Substitutions in a minibinder designed against a tail assembly chaperone

The target was a tail assembly chaperone with this sequence: MKITVTLSNSEPIEVETTNPDRVRWDMTAAKHNWPKFTDAPFLGLTFLAWAALRRTGGYDGTWEQFSETDCLDIEADDPEAGEVEPDPTQSGLRLD

The starting minibinder had this sequence: SMEEVLRYLREVAEELERRGSLSREEVRRYYRRALALAGDSARLRSIVKVFFYMYFPHVWRSLQ

Modelled complex:
């Protein structure tokens, strides 16, 4: 899923959330006994954005700095953003 | 409204929990209804999209 993140001191950043980001959310939420997404939707939304940006190198700050200060807005793209992938050279499409 | 959207999403999550799985068609129908509740609010639409991405990741690319 592609999301657009608006940061306090820069232009908006696009990042693609992936399965590792969902897994990190599940583990982190369980560890900290966080509310379910349907009870605290901004928590889950903001965490996925942060985790994806940290994983891809788009943001180097802590979760607390991101969630409390730097993240101003998040917008998720439509599901059809799965562009046609005819080229097997794409990262993550290559199997060993 | 936020309250209406979250209530509907909670009902979808409860249905999934009760049945263990939902058909691709059912998920698509729930997705469209949830977006209808979100209306033109980019914030509410993003909450809906993230919910279906998180709860139905294998169906996500087929939702239109």
């Amino acid at each position: 899923m592609k999301i657009t993140v608006t940061l306090s001191n820069s232009e908006p950043i696009e990042v693609e959330t992936t399965n590792p980001d969902r897994v990190r959310w599940d583990m982190t939420a369980a560890k900290h006994n966080w509310p379910k997404f349907t009870d605290a939707p901004f928590l889950g939304l903001t965490f996925l954005a942060w985790a994806a940006l940290r994983r891809t190198g788009g943001y180097d700050g802590t979760w607390e700095q991101f969630s409390e200060t730097d993240c101003l807005d998040i917008e998720a793209d439509d599901p059809e953003a799965g562009e046609v992938e005819p080229d097997p050279t794409q990262s993550g499409l290559r199997l060993d | 409204s936020m309250e209406e959207v979250l209530r509907y999403l909670r009902e979808v999550a409860e249905e999934l929990e009760r049945r263990g799985s939902l058909s691709r068609e059912e998920v698509r129908r729930y997705y469209r209804r949830a977006l209808a509740l979100a209306g033109d609010s980019a914030r509410l639409r993003s909450i809906v999209k993230v919910f279906f991405y998180m709860y139905f990741p294998h169906v996500w690319r087929s939702l239109q």

All structures and changes in binding described here were computed, not measured.

Candidate 1 introduced Y31F and R43Y into the starting design, which served as the initial reference. Binder Y31, in helix 2, had rested against target P79, and R43, in helix 3, against target F42. The variant's predicted grip on the target loosened. Y43 still met target F42, but F31 made no lasting contact. Losing the contact with target P79 may have mattered, although the two substitutions were not separated. Neither was kept.

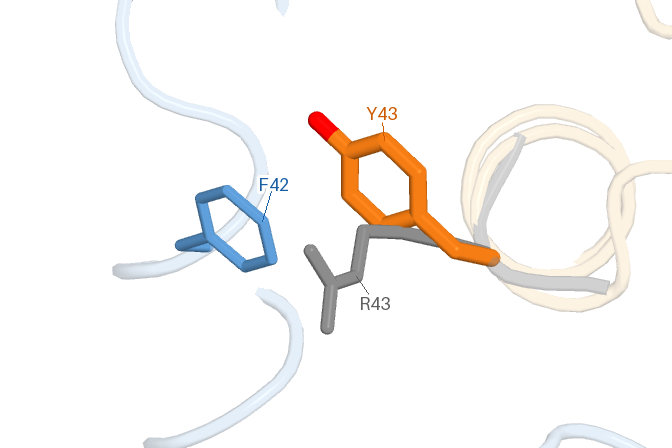
R43Y beside target F42, with the old side chain in gray, the new one in orange and the target residue in blue. Here and below, any dashes link polar atoms that lie close in one sampled model; the description keeps to bonds found in a majority of the models.

Candidate 2 carried F51W in helix 3, where the phenylalanine had lain against target F37 and T38. Its computed affinity sank below that of the reference. W51 stayed on target F37 and hydrogen-bonded to T38, but binder I47 left target F37, and hydrogen bonds from binder R10 to the target T38 backbone and from binder Y53 to target T17 disappeared. The larger ring probably disturbed the surrounding fit.

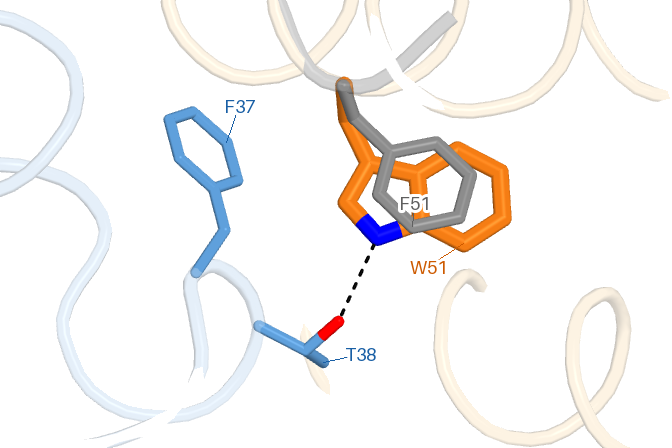
F51W with target F37 and T38.

Candidate 3 carried K49D. This helix 3 lysine had run along target A76, D77 and D78, forming a hydrogen bond to the A76 backbone and a salt bridge with D78. Binding was predicted to go down. D49 placed a negative charge next to target D78, suggesting that repulsion had replaced attraction. The binder shifted, gaining a salt bridge from R43 to target D73, while its P57 and W60 separated from target R22 and P79, respectively.

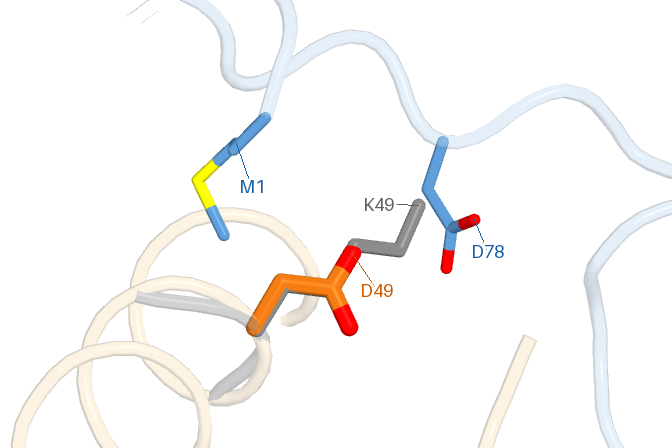
K49D with target M1 and D78, the earlier binder superimposed on the new pose.

Candidate 4 combined W60V and L63W in the binder's C-terminal loop. W60 had contacted target M1 and P79, whereas L63 had only grazed P79. The modelled grip slackened. V60 reached only target P79, and W63 lay against P79 and E80. In an altered pose, binder R28 paired with target E80 and binder Y31 hydrogen-bonded to target D78, but the K49 salt bridge and the contact of binder P57 with target R22 were lost. The new interactions apparently did not repay the losses.

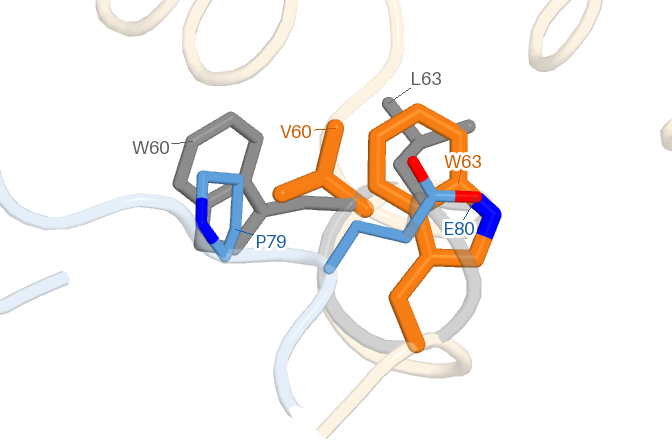
W60V and L63W with target P79 and E80, the earlier binder superimposed on the new pose.

Candidate 5 carried F51Y, adding a hydroxyl to the ring that had touched target F37 and T38. Its expected affinity fell below that of the reference. Y51 kept both neighbors, but binder M54 lost contact with target W25. As with tryptophan, a larger and more polar ring seemed to unsettle nearby packing.

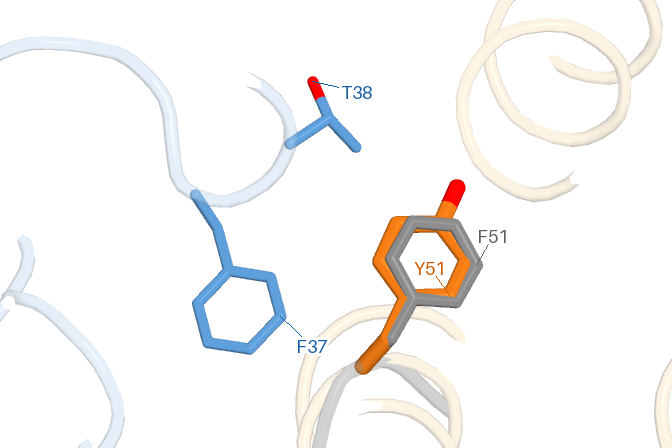
F51Y with target F37 and T38.

Candidate 6 paired R43F with I47Q in helix 3. R43 had touched target F42, and I47 had sat among target F37, P41 and F42. Predicted binding went down sharply. The complex could not be modelled reliably, so no new contacts could be assigned. Placing a polar amide in that hydrophobic patch was a plausible cause, though R43F may have contributed.

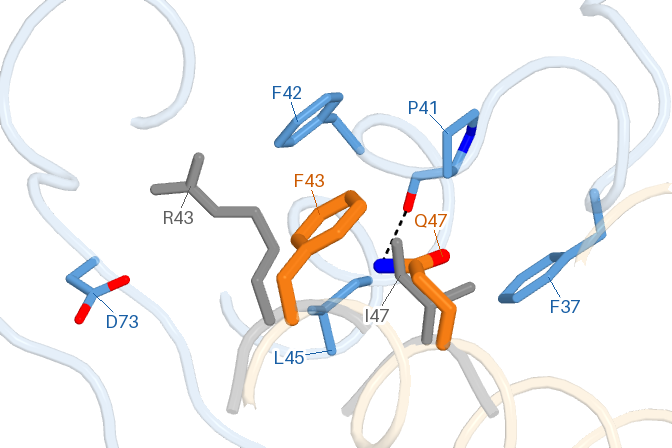
I47Q and R43F with target F37, P41, F42, L45 and D73.

Candidate 7 combined I47W and Y55L. I47 had occupied the patch formed by target F37, P41 and F42, while Y55, farther along helix 3, had only brushed F37. The predicted grip loosened greatly, and the binder's placement became uncertain. Tryptophan may have been too bulky for a site that accommodated isoleucine, but its effect could not be distinguished from that of Y55L.

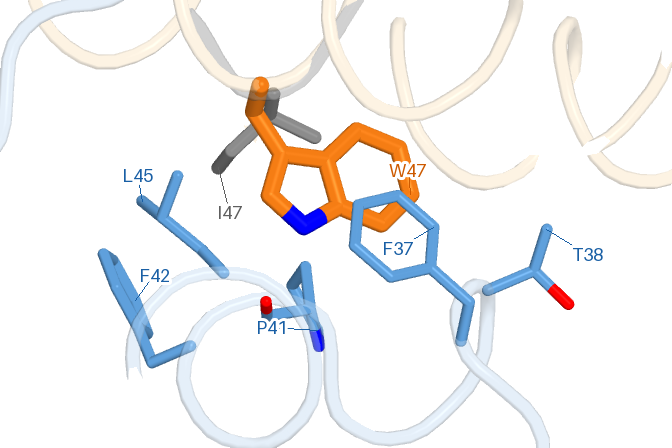
I47W overlaid on the earlier pose, with target F37, T38, P41, F42 and L45.

Candidate 8 carried S46T, at a helix 3 serine that had hydrogen-bonded to the backbone of target A76. Its computed affinity rose above that of the reference, which was still the starting design. T46 preserved the hydrogen bond and added packing against target L45, E75 and A76. The extra methyl group probably filled available space while the hydroxyl kept its role. This candidate became the reference.

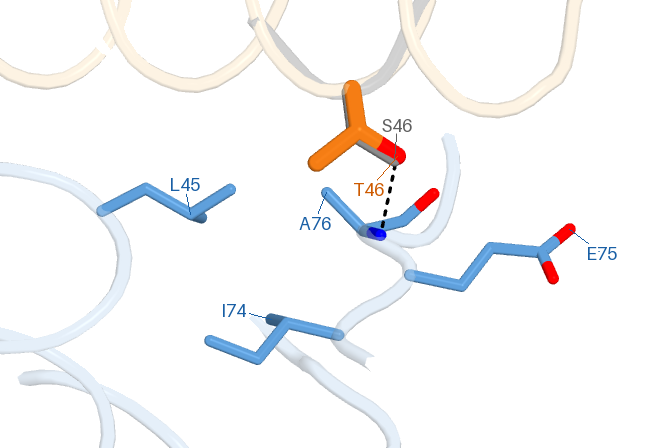
S46T with target L45, I74, E75 and A76.

Candidate 9 carried A42R, at a helix 3 alanine that had scarcely reached target E75. Predicted binding stayed about where it was. R42 lay against target E75 and formed a salt bridge with it, a gain perhaps offset by the cost of desolvating the charges and ordering a flexible side chain. The substitution was not carried forward.

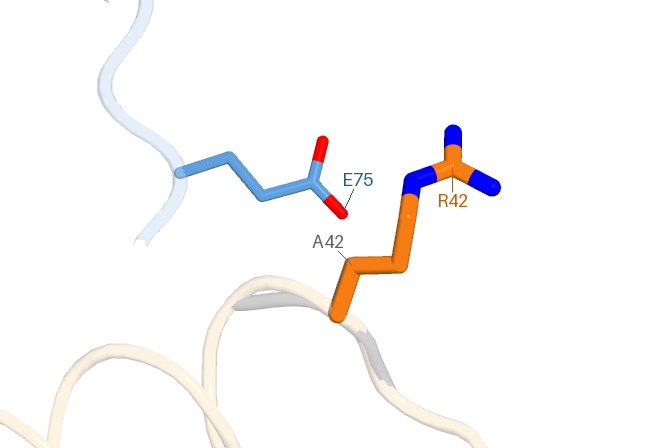
A42R with target E75.

Candidate 10 carried W60Y, replacing the loop tryptophan that had rested on target M1 and P79. The modelled grip weakened. Y60 touched the same residues, so the contacts alone did not explain the result. The smaller ring may have covered them less fully.

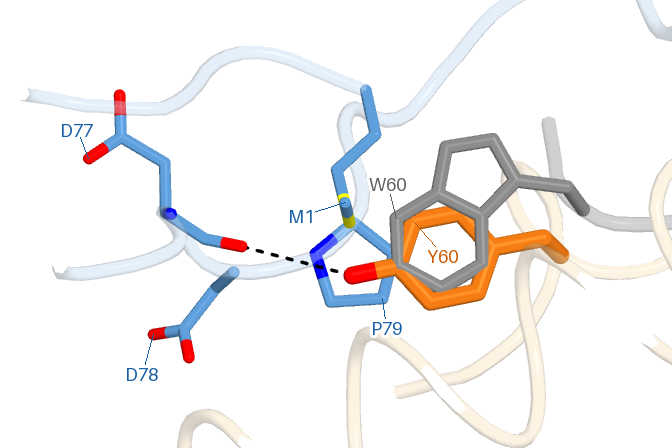
W60Y with target M1, D77, D78 and P79.

Candidate 11 combined L37I and Y53W. L37, in helix 2, had made no consistent contact with the target. Y53, in helix 3, had lain against target M1, T17 and R22, with hydrogen bonds to T17, R22 and the backbone of T17 and T18. Predicted affinity climbed above that of the reference. W53 packed against target M1, T17, T18, R22 and L48, with a backbone hydrogen bond to R22, while I37 remained out of contact. Broader packing plausibly outweighed the lost hydrogen bonds, although an indirect contribution from I37 could not be excluded. Both substitutions entered the reference.

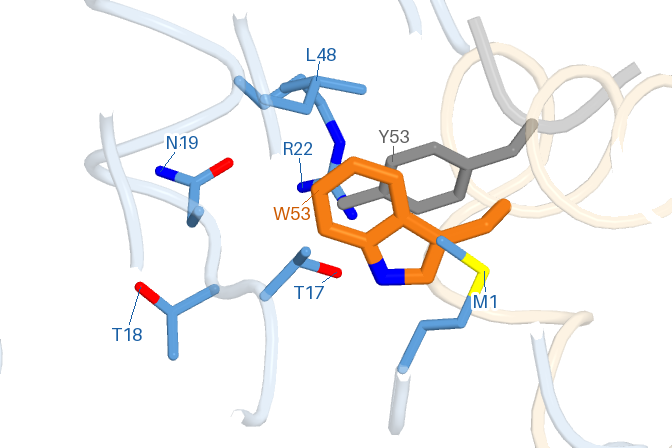
Y53W with target M1, T17, T18, N19, R22 and L48.

Candidate 12 paired A42L with P57M. A42 had made only glancing contact with target E75, and P57, in the loop after helix 3, had touched target R22. Binding was predicted to go up. L42 settled against target E75, and M57 reached target N19 as well as R22. The backbone hydrogen bond with target R22 passed from binder W53 to M54. Both longer side chains may have added useful packing, but neither was tested alone. The pair was carried forward in the new reference.

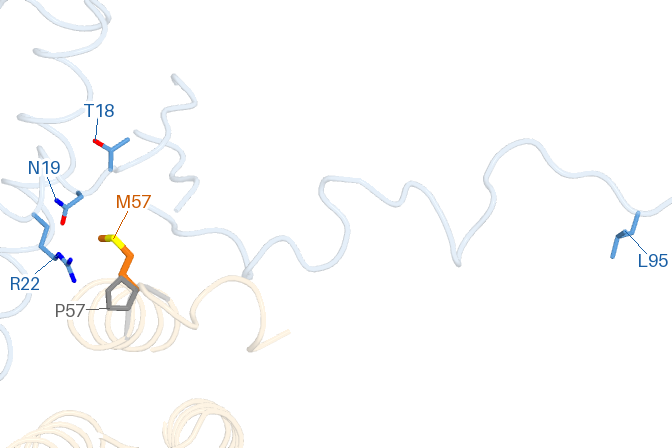
P57M with target T18, N19, R22 and L95.

Candidate 13 combined L42P and F51R. L42 had contacted target E75, and F51 had contacted target F37 and T38. The computed grip loosened markedly, and no dependable arrangement of the complex emerged. Proline could have distorted helix 3, and arginine brought a charge to a site that had already disfavored more polar rings. Either or both may have been responsible.

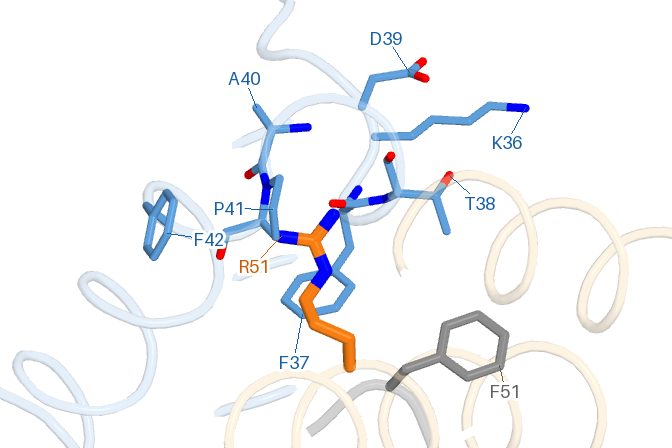
F51R overlaid on the earlier pose, with target K36 through F42.

Candidate 14 carried W60V alone, removing the indole ring that had spanned target M1 and P79. Its expected affinity sank far below that of the reference. V60 only skimmed target P79, A81 and G82, and the binder moved. Its V50 and M54 gained contacts with target L45 and L48, respectively, but its Y31 left target P79 and its K49 left target D77. Together with W60Y, this suggested that a broad ring helped hold this part of the interface in place.

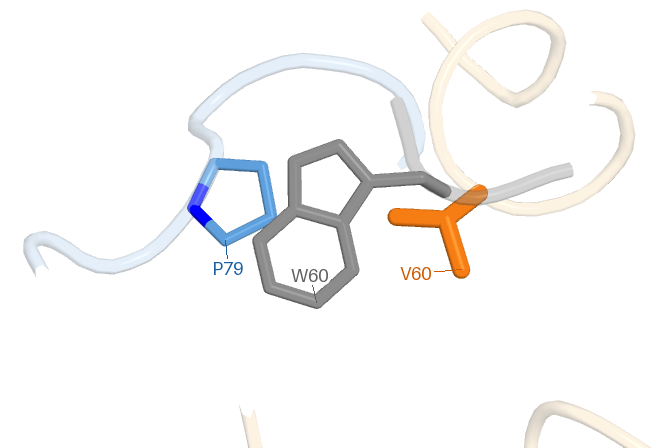
W60V with target P79, the earlier binder superimposed on the new pose.

Candidate 15 carried Q64K at the binder's C-terminus, where glutamine had touched target A81. Modelled binding was essentially unchanged. K64 found no stable partner, suggesting that the original contact had contributed little. The reference kept Q64.

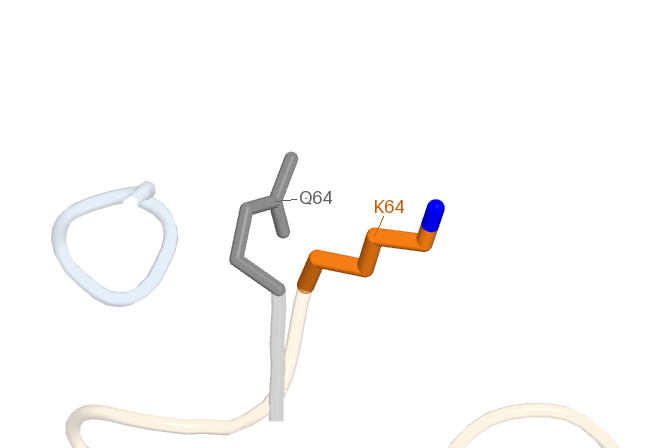
Q64K, the earlier binder superimposed on the new pose, with no target residue near enough to be drawn.

Candidate 16 combined L6Y and W53T. L6, in helix 1, had lain against target T38 and P41, and W53 against target M1, T17, T18, R22 and L48. The predicted grip weakened greatly, and the binder could not be positioned with confidence. Threonine was probably too small to cover the tryptophan's site, and tyrosine may have crowded the leucine's, but their shares of the loss were unresolved.

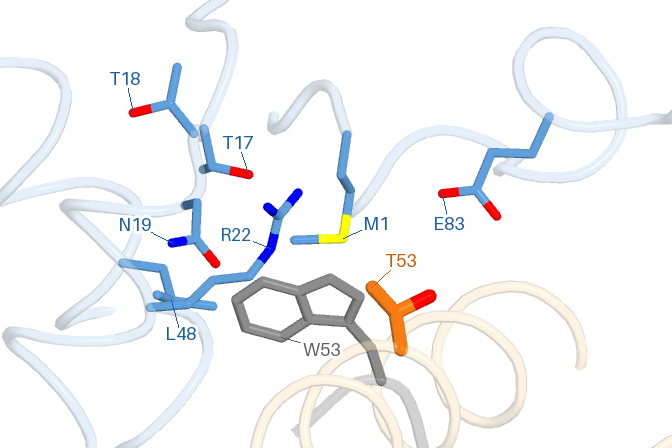
W53T with target M1, T17, T18, N19, R22, L48 and E83.

Candidate 17 carried K49Y, replacing the lysine that had contacted target A76, D77 and D78. Its computed affinity dropped far below that of the reference. Y49 touched those residues and target M1, but lacked the salt bridge to D78 and the hydrogen bond to the A76 backbone. As the pose changed, binder W60 came away from target M1 and P79, and binder Y31 exchanged its contact with target P79 for a hydrogen bond to D78. Taken with K49D, this pointed to a need for positive charge beside this acidic target loop.

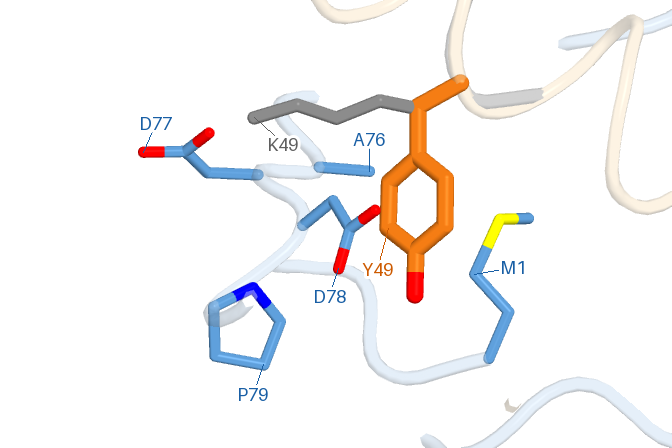
K49Y with target M1 and A76 through P79, the earlier binder superimposed on the new pose.

The best design overall was candidate 12, which contained L37I, A42L, S46T, Y53W and P57M. It was predicted to bind far better than the starting design, and its interface was modelled with confidence. Its sequence was: SMEEVLRYLREVAEELERRGSLSREEVRRYYRRALAIAGDSLRLRTIVKVFFWMYFMHVWRSLQ

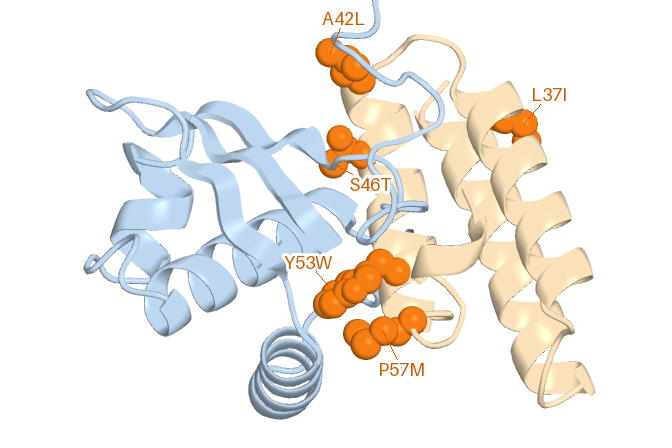
The final complex, with the target in pale blue, the binder in pale orange and side chains that differ from the start as orange spheres.

Overall, the predictions favored an interface carried by binder helix 3 and the following loop. Around target F37, they favored a medium-sized aliphatic residue at binder position 47 and an unmodified phenylalanine at 51, with V50 and M54 alongside. Along target E75 to D78, they favored threonine at 46, which combined packing with a backbone hydrogen bond, and lysine at 49, which complemented the negative charge. Tryptophan was preferred at 60, across target M1 and P79, and appeared suitable at 53, between target M1 and R22. W53, L42 and M57 each extended packing, although each was favored only as part of a pair of substitutions. Helix 1 supplied further contacts, with M2 on target F42, L6 on target T38 and P41, and R10 paired with target D39.

The predictions argued against acidic or aromatic replacements at binder position 49, larger or more polar side chains at 51, and smaller ones at 60. Paired substitutions also cautioned, less conclusively, against polar or bulky residues at 47, a small residue at 53 and proline at 42. Adding positive charge at 42 or 64 brought no predicted benefit. The favored designs enlarged nonpolar contact while preserving the K49 salt bridge and the aromatic contacts of F51 and W60.